Design review of a minibinder against a Schizosaccharomyces GSKIP domain-containing protein

The binder covers a mostly helical surface at the C-terminal end of its target, a GSKIP domain-containing protein from Schizosaccharomyces. Leucines give this surface a greasy center, with polar and charged residues alongside. Every structure here is a model, and every verdict on binding is a prediction drawn from the modeled interface, with nothing measured.

Target sequence: MSNQQYQIELENAYCEFRNGLKEMSKKEDYLKVVTNEQVEATLAWENGEWVWEEQQGEGEEVELKKRFPTCESALLTMSPSFQRWFHNQLASRLSSLAQ

Starting binder, 71 residues: GKSITIKRIVVKNAAELKEVLREIARENGKKLEDYLKPSEIEYIADFLRKNKEVLVLPSKDGTIYEITVPN

Structure prediction before any mutation:
Amino acid sequence: MSNQQYQIELENAYCEFRNGLKEMSKKEDYLKVVTNEQVEATLAWENGEWVWEEQQGEGEEVELKKRFPTCESALLTMSPSFQRWFHNQLASRLSSLAQ
Amino acid sequence: GKSITIKRIVVKNAAELKEVLREIARENGKKLEDYLKPSEIEYIADFLRKNKEVLVLPSKDGTIYEITVPN
């Protein structure tokens, strides 16, 4: 993936998903997130995959590191509150079908 | 006017969910494809199955659709 394409993906993820999280920041080369479960993590593209890395406060060690095909799939898997928020977004669009 | 009518629909998978939603859309003069992508329909089906939840869609004619996906 080119750097220019990667920057577009970071921006799109930020704009699309920020409201499903307590905090979300687009950094130069990664996304920093805080879930409503209070989990602090980063998401970055590495070797063909999105890598979710959880942070342990001021500790130097990573508590959890997992790989996903998309930024969306990482958020949906790692954050139950995000999963519910995303479902509610889709359900809102669905309610328009019956009007 | 007419009172509330509840229609309970059980779908087995995303494909059946898609067809039910397409019919609801058609009944309201709408195209499902203008509202949801196929991947989003698959996500909804998985969510309902995993969480044992009911998708509730009230319509303007007083029908309330209650859609479930069994485990």

Each step alters the reference, meaning the best design so far, and every swap is in the binder.

Relative to the starting reference, N28S makes an equivalent binder by prediction. Asn28, in helix 1, rests against the target's Leu97 and Ala98, whereas the shorter serine hydrogen bonds to the Ala98 backbone. The bond may offset the lost packing. The reference stays.

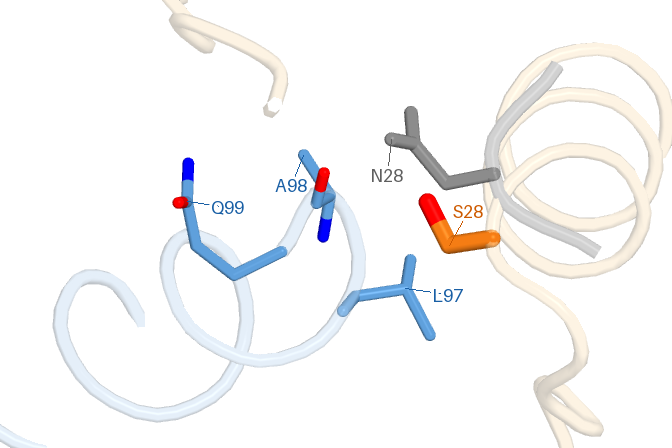
N28S, with the old side chain in gray, the new one in orange and target residues Leu97, Ala98 and Gln99 in blue. Only one of the repeated predictions is pictured each time, with dashes for its possible hydrogen bonds; the text goes by what most predictions agree on, which may be fewer bonds.

Engineered into the reference, I44A is predicted to preserve binding. Ile44, in helix 2, lies against the target's Leu90 and Leu94, and alanine keeps no steady hold on either. This hydrophobic contact appears dispensable, perhaps because other binder residues also cover both leucines. The swap is not kept.

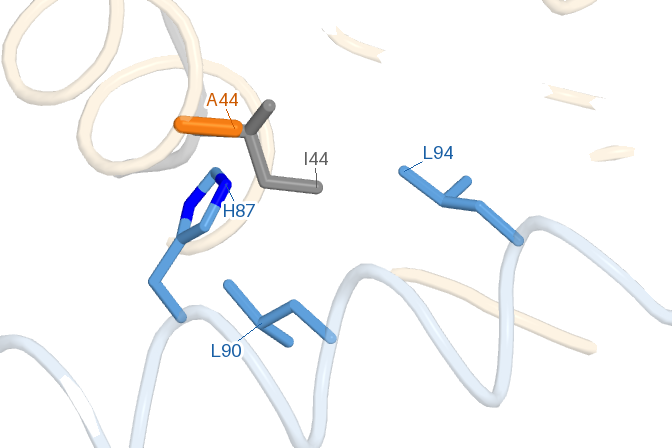
I44A beside target residues His87, Leu90 and Leu94.

For the S59I variant, computed affinity holds steady. Isoleucine, in strand 2, meets the target's Ala98 as serine does. Elsewhere, the binder's Leu32 and Ile44 part from the target's Leu97 and Leu94 respectively, and its Lys60 loses a backbone hydrogen bond to Ala98. The contacts do not explain why these losses are tolerated. Ser59 stays.

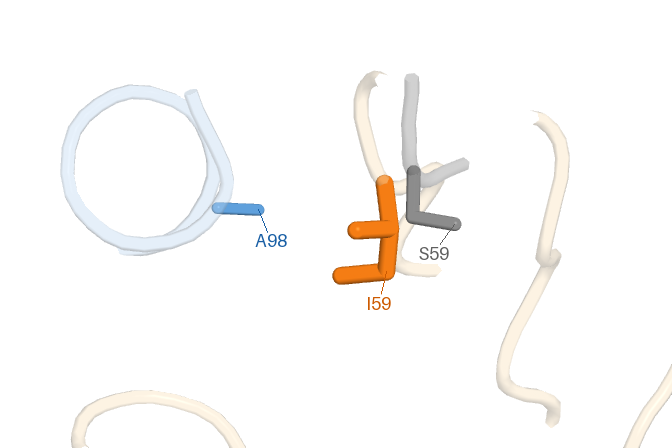
S59I beside target residue Ala98.

Carrying L36W, the binder is expected to attach less firmly. Leu36 sits in a loop and touches the target's Leu94, but with tryptophan there the model finds no reliable placement for the binder. The indole may be too bulky for a space that suits leucine. The swap is dropped.

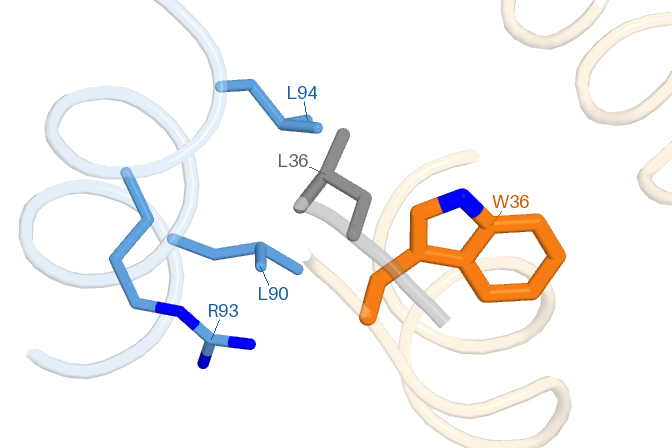
L36W with target residues Leu90, Arg93 and Leu94.

L21Y+K30T+L55W likely disfavors complex formation, according to the model. In the reference, Leu21 of helix 1 and Leu55 of strand 2 both meet the target's Leu94, while loop residue Lys30 lies along the target's Leu97 and hydrogen bonds to its Ser96 backbone. The variant's position is uncertain. Two aromatic rings could crowd Leu94, but no single swap can be blamed, and none is kept.

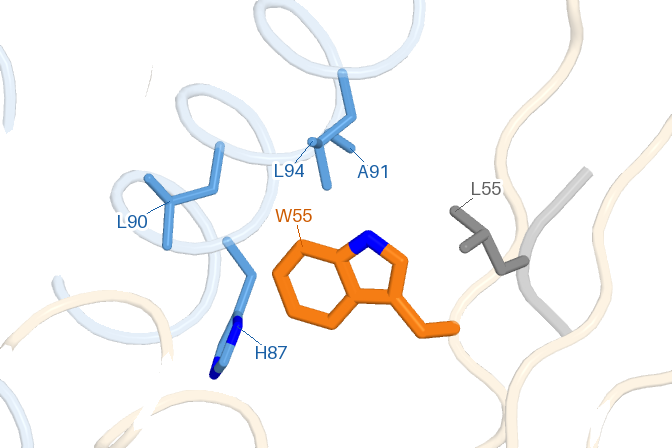
L55W with target residues His87, Leu90, Ala91 and Leu94.

Compared with the reference, S59T gives a binder of about the same predicted strength. Threonine only grazes the target's Ala98 and Gln99. As with isoleucine, the binder's Leu32 leaves the target's Leu97 and its Lys60 loses the backbone bond to Ala98, so a branched side chain may shift the local fit at little cost. The reference is unchanged.

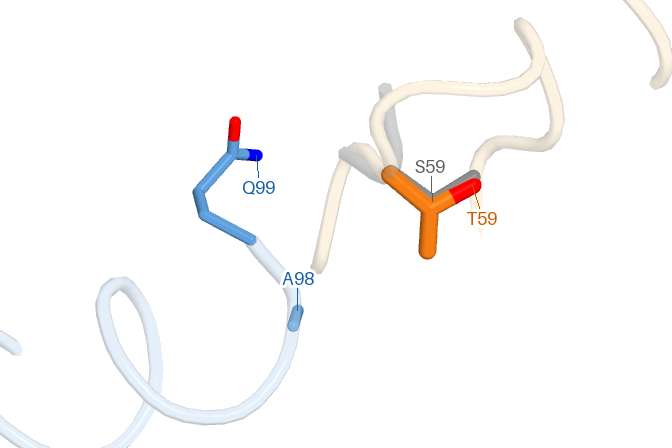
S59T with target residues Ala98 and Gln99, the old binder laid onto the new pose.

Introducing K31S preserves modeled binding. Lys31, in a loop, has no lasting contact with the target, and serine merely brushes the target's Leu97. The position seems peripheral, and lysine remains.

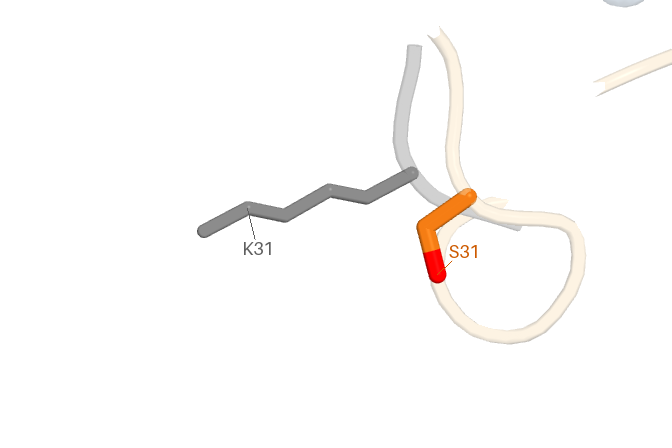
K31S, with no target residue near enough to draw.

For the Y43W variant, predicted affinity improves. Tyr43, in helix 2, nestles among the target's Leu76, Gln83, Phe86, His87 and Leu90 and hydrogen bonds to the Gln83 backbone. Tryptophan gives up that bond and settles against Leu76, Gln83 and Phe86, while the binder's Leu36 gains the target's Leu90. The broader ring may fit this largely nonpolar patch better, or the benefit may come through Leu36. This variant becomes the reference.

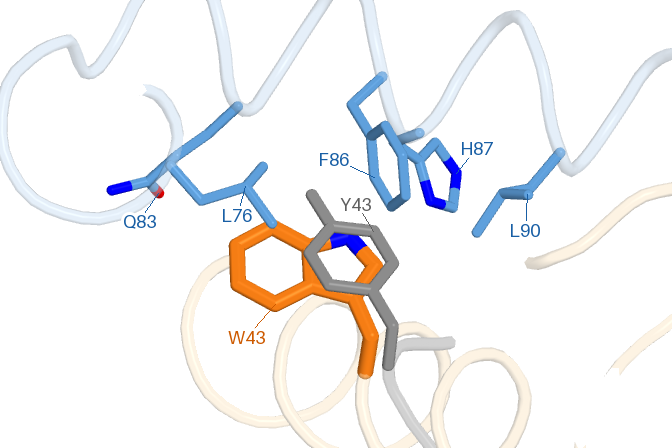
Y43W among target residues Leu76, Gln83, Phe86, His87 and Leu90.

With E40K added, the binder is expected to attach more firmly. Glu40, in helix 2, forms a salt bridge with the target's Arg93 and touches its Leu90. Lysine pairs with the target's Glu72 instead and lies against both Phe86 and Leu90. Its long aliphatic stem plausibly covers nonpolar surface while delivering a positive charge to the acid. The reference now carries E40K+Y43W.

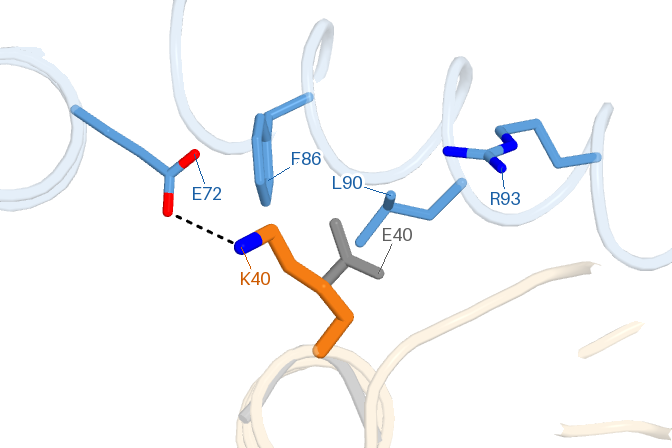
E40K with target residues Glu72, Phe86, Leu90 and Arg93.

L36F+E53K+P58H is predicted to strongly disfavor complex formation. In this reference, Leu36 contacts the target's Arg93 and Leu94, loop residue Glu53 pairs with the target's Arg84, and the backbone of Pro58, in strand 2, bonds to the target's Gln99. No trustworthy complex emerges for the variant. Repulsion between Lys53 and Arg84 is plausible, as is crowding by Phe36, but the step cannot separate the causes. All three are discarded.

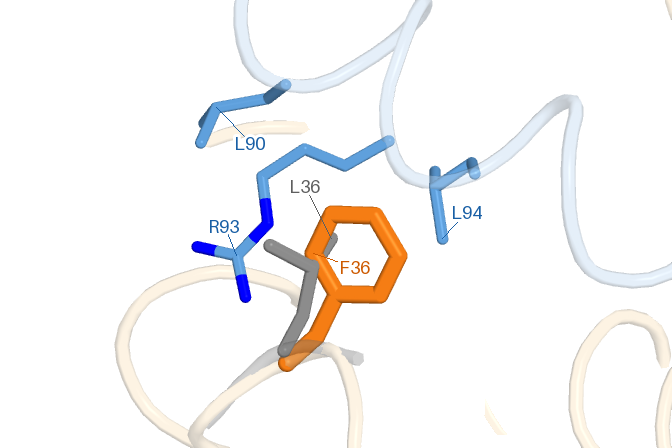
L36F with target residues Leu90, Arg93 and Leu94, the variant laid onto the earlier design's pose.

Relative to the reference, L21K+L32P+L55I makes a far poorer binder in the model. Beforehand, Leu21 touches the target's Leu94 and Leu97, loop residue Leu32 also reaches Leu97, and Leu55 sits against the target's Ala91. Afterward the binder cannot be placed with confidence. A charge among leucines or a proline constraining the loop could be responsible, though neither is tested alone. The reference stands.

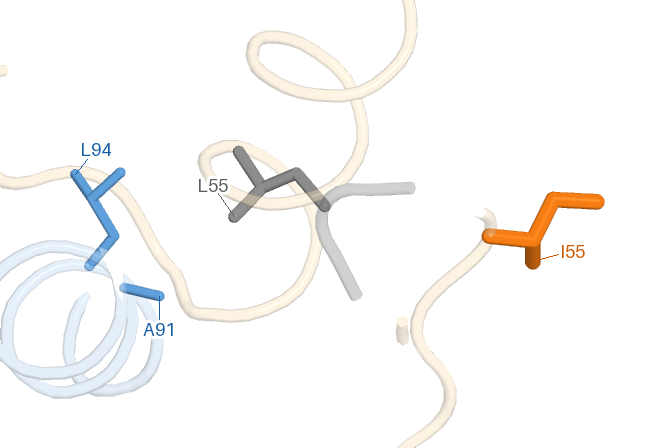
L55I with target residues Ala91 and Leu94, the variant laid onto the earlier design's pose.

Built into the reference, F47Y greatly loosens predicted binding. Phe47, in helix 2, lies across the target's Gln83, Arg84 and His87. Tyrosine adds only a hydroxyl, yet leaves no dependable bound arrangement. That group may lack room or a bonding partner, but there are no new contacts to confirm this. Phe47 is retained.

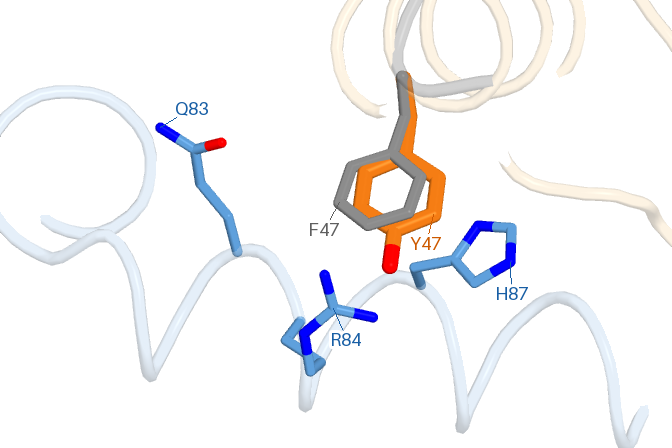
F47Y with target residues Gln83, Arg84 and His87, the variant laid onto the earlier design's pose.

For the L48V variant, computed affinity declines sharply. Leu48, in helix 2, touches the target's His87, and with valine the docking becomes uncertain. Valine is shorter and less suited to helices, so either reach or helix stability may suffer. Leucine stays.

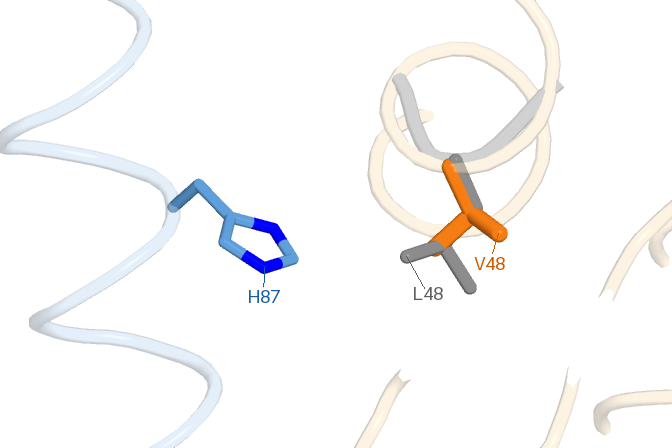
L48V with target residue His87, the variant laid onto the earlier design's pose.

Carrying S59N, the binder is expected to attach far less firmly. Ser59 rests on the target's Ala98, whereas the asparagine variant has no well-defined position on the target. Size alone is an unlikely cause, since isoleucine is tolerated in the starting design, and the contacts offer no explanation. The swap is set aside.

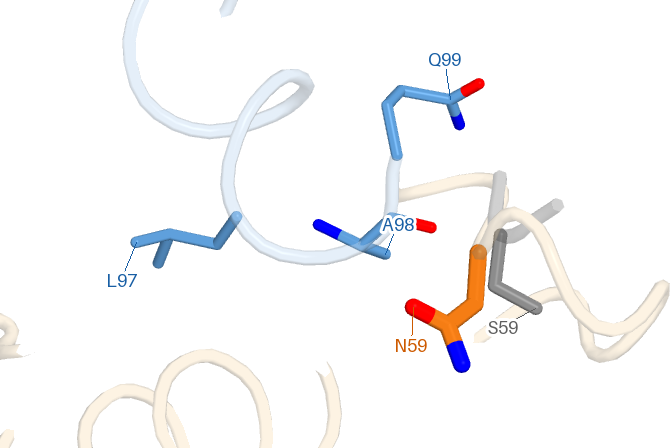
S59N with target residues Leu97, Ala98 and Gln99, the variant laid onto the earlier design's pose.

Y35N+L55Y+K60R likely disfavors complex formation, by a wide predicted margin. Loop residue Tyr35 covers the target's Ser96 and Leu97 and bonds through its backbone to the target's Arg93. Leu55 meets the target's Ala91, and loop residue Lys60 holds its Ala98 backbone and leans on its Gln99. The variant yields no credible placement. Losing a ring at 35 or adding one at 55 might hurt, but the effects are entangled. None is carried forward.

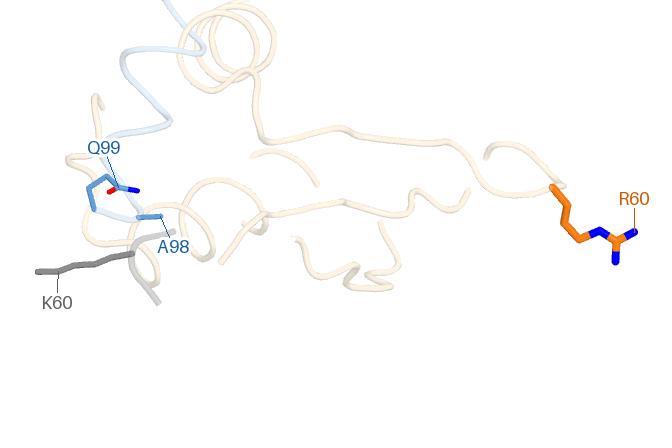
K60R with target residues Ala98 and Gln99, the variant laid onto the earlier design's pose.

Against the reference, K40Y+E42R+W43Y makes a better binder by prediction. All three sit in helix 2. Tyr40 gives up lysine's salt bridge but still contacts the target's Glu72, Phe86 and Leu90, and extends to its Glu16 with both packing and a hydrogen bond. Trp43, which in this reference touches the target's Leu76, Gln83, Phe86, His87 and Leu90, reverts to a tyrosine that loses Gln83 and hydrogen bonds to His87. Position 42 makes no steady contact in either form.

Elsewhere, the binder's Ile24 gains the target's Ala98, its Asn28 moves from the target's Leu97 to Gln99, its Leu36 replaces its Leu32 on Leu97, and its Phe47 leaves the target's Arg84. Reaching Glu16 is a plausible source of the gain, and the preferred ring at 43 may depend on its neighbor at 40, but no swap is isolated. The trio enters the reference.

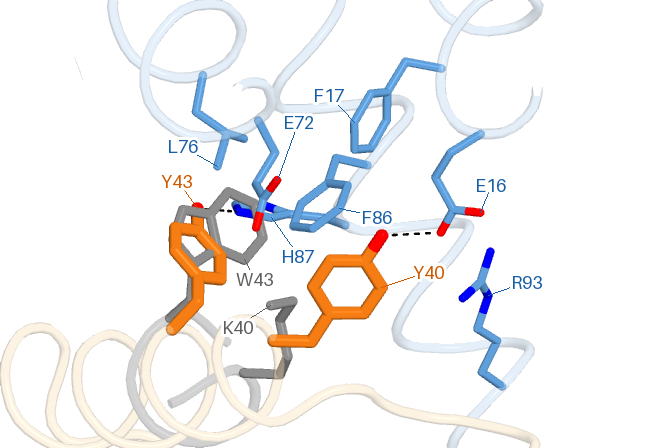
K40Y+W43Y with target residues Glu16, Phe17, Glu72, Leu76, Phe86, His87 and Arg93.

Engineered into this reference, I41V+I44L+S59N is predicted to preserve binding. Position 41, in helix 2, has no steady target contact before or after. Leu44 keeps the target's Leu94 but loses its Leu90, and Asn59 only skims the target's Ala98, whose backbone serine bonds to. The binder's Leu57 gains Ala98, its Leu36 loses the target's Leu97, and its Pro58 and Lys60 lose hydrogen bonds to the target's Gln99. S59N is tolerated here, so its earlier penalty seems to depend on the surrounding sequence. These swaps are not adopted.

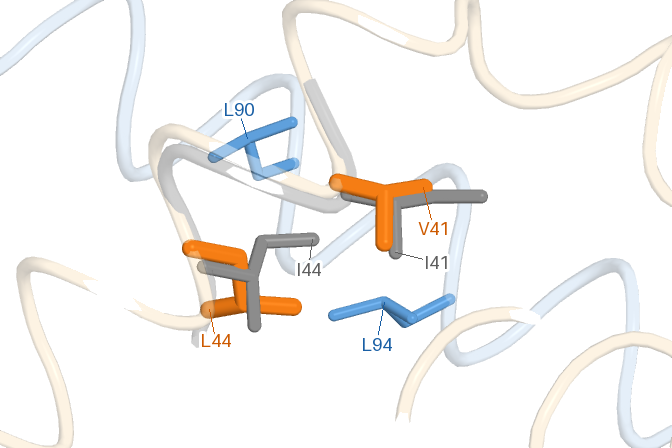
I41V+I44L with target residues Leu90 and Leu94.

The best design overall differs from the start by E40Y+E42R, with position 43 back at tyrosine. It is predicted to bind far better than the start, and its interface is modeled with confidence.

Final sequence: GKSITIKRIVVKNAAELKEVLREIARENGKKLEDYLKPSYIRYIADFLRKNKEVLVLPSKDGTIYEITVPN

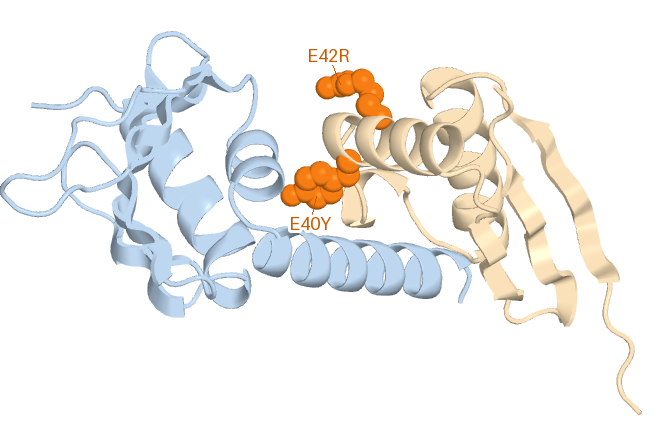
The whole final complex, with the target in pale blue, the binder in pale orange and the side chains changed by E40Y+E42R as orange spheres.

The predictions favor a binder that surrounds the target's Leu94 with aliphatic side chains, here Leu21, Leu36, Ile44, Leu55 and Leu57, although position 44 also accepts alanine or leucine. At the target's tip, from Ser96 to Gln99, the binder's Lys30, Tyr35 and Pro58 through Lys60 supply packing and hydrogen bonds involving the backbone. In helix 2, the models favor an aromatic residue at 43 against the target's Leu76 and Phe86. At 40 they favor a long side chain that covers the target's Phe86 and Leu90 and offers a polar tip to its acids, either lysine to Glu72 or tyrosine to Glu16.

The predictions also favor keeping the binder's Phe47 and Leu48, with serine the safest choice at 59. They argue against tryptophan at 36, tyrosine at 47 and valine at 48. More tentatively, since these appear only in combinations, they discourage large rings at 21 or 55, a charge at 21, proline at 32, loss of the ring at 35 and charge reversal at 53.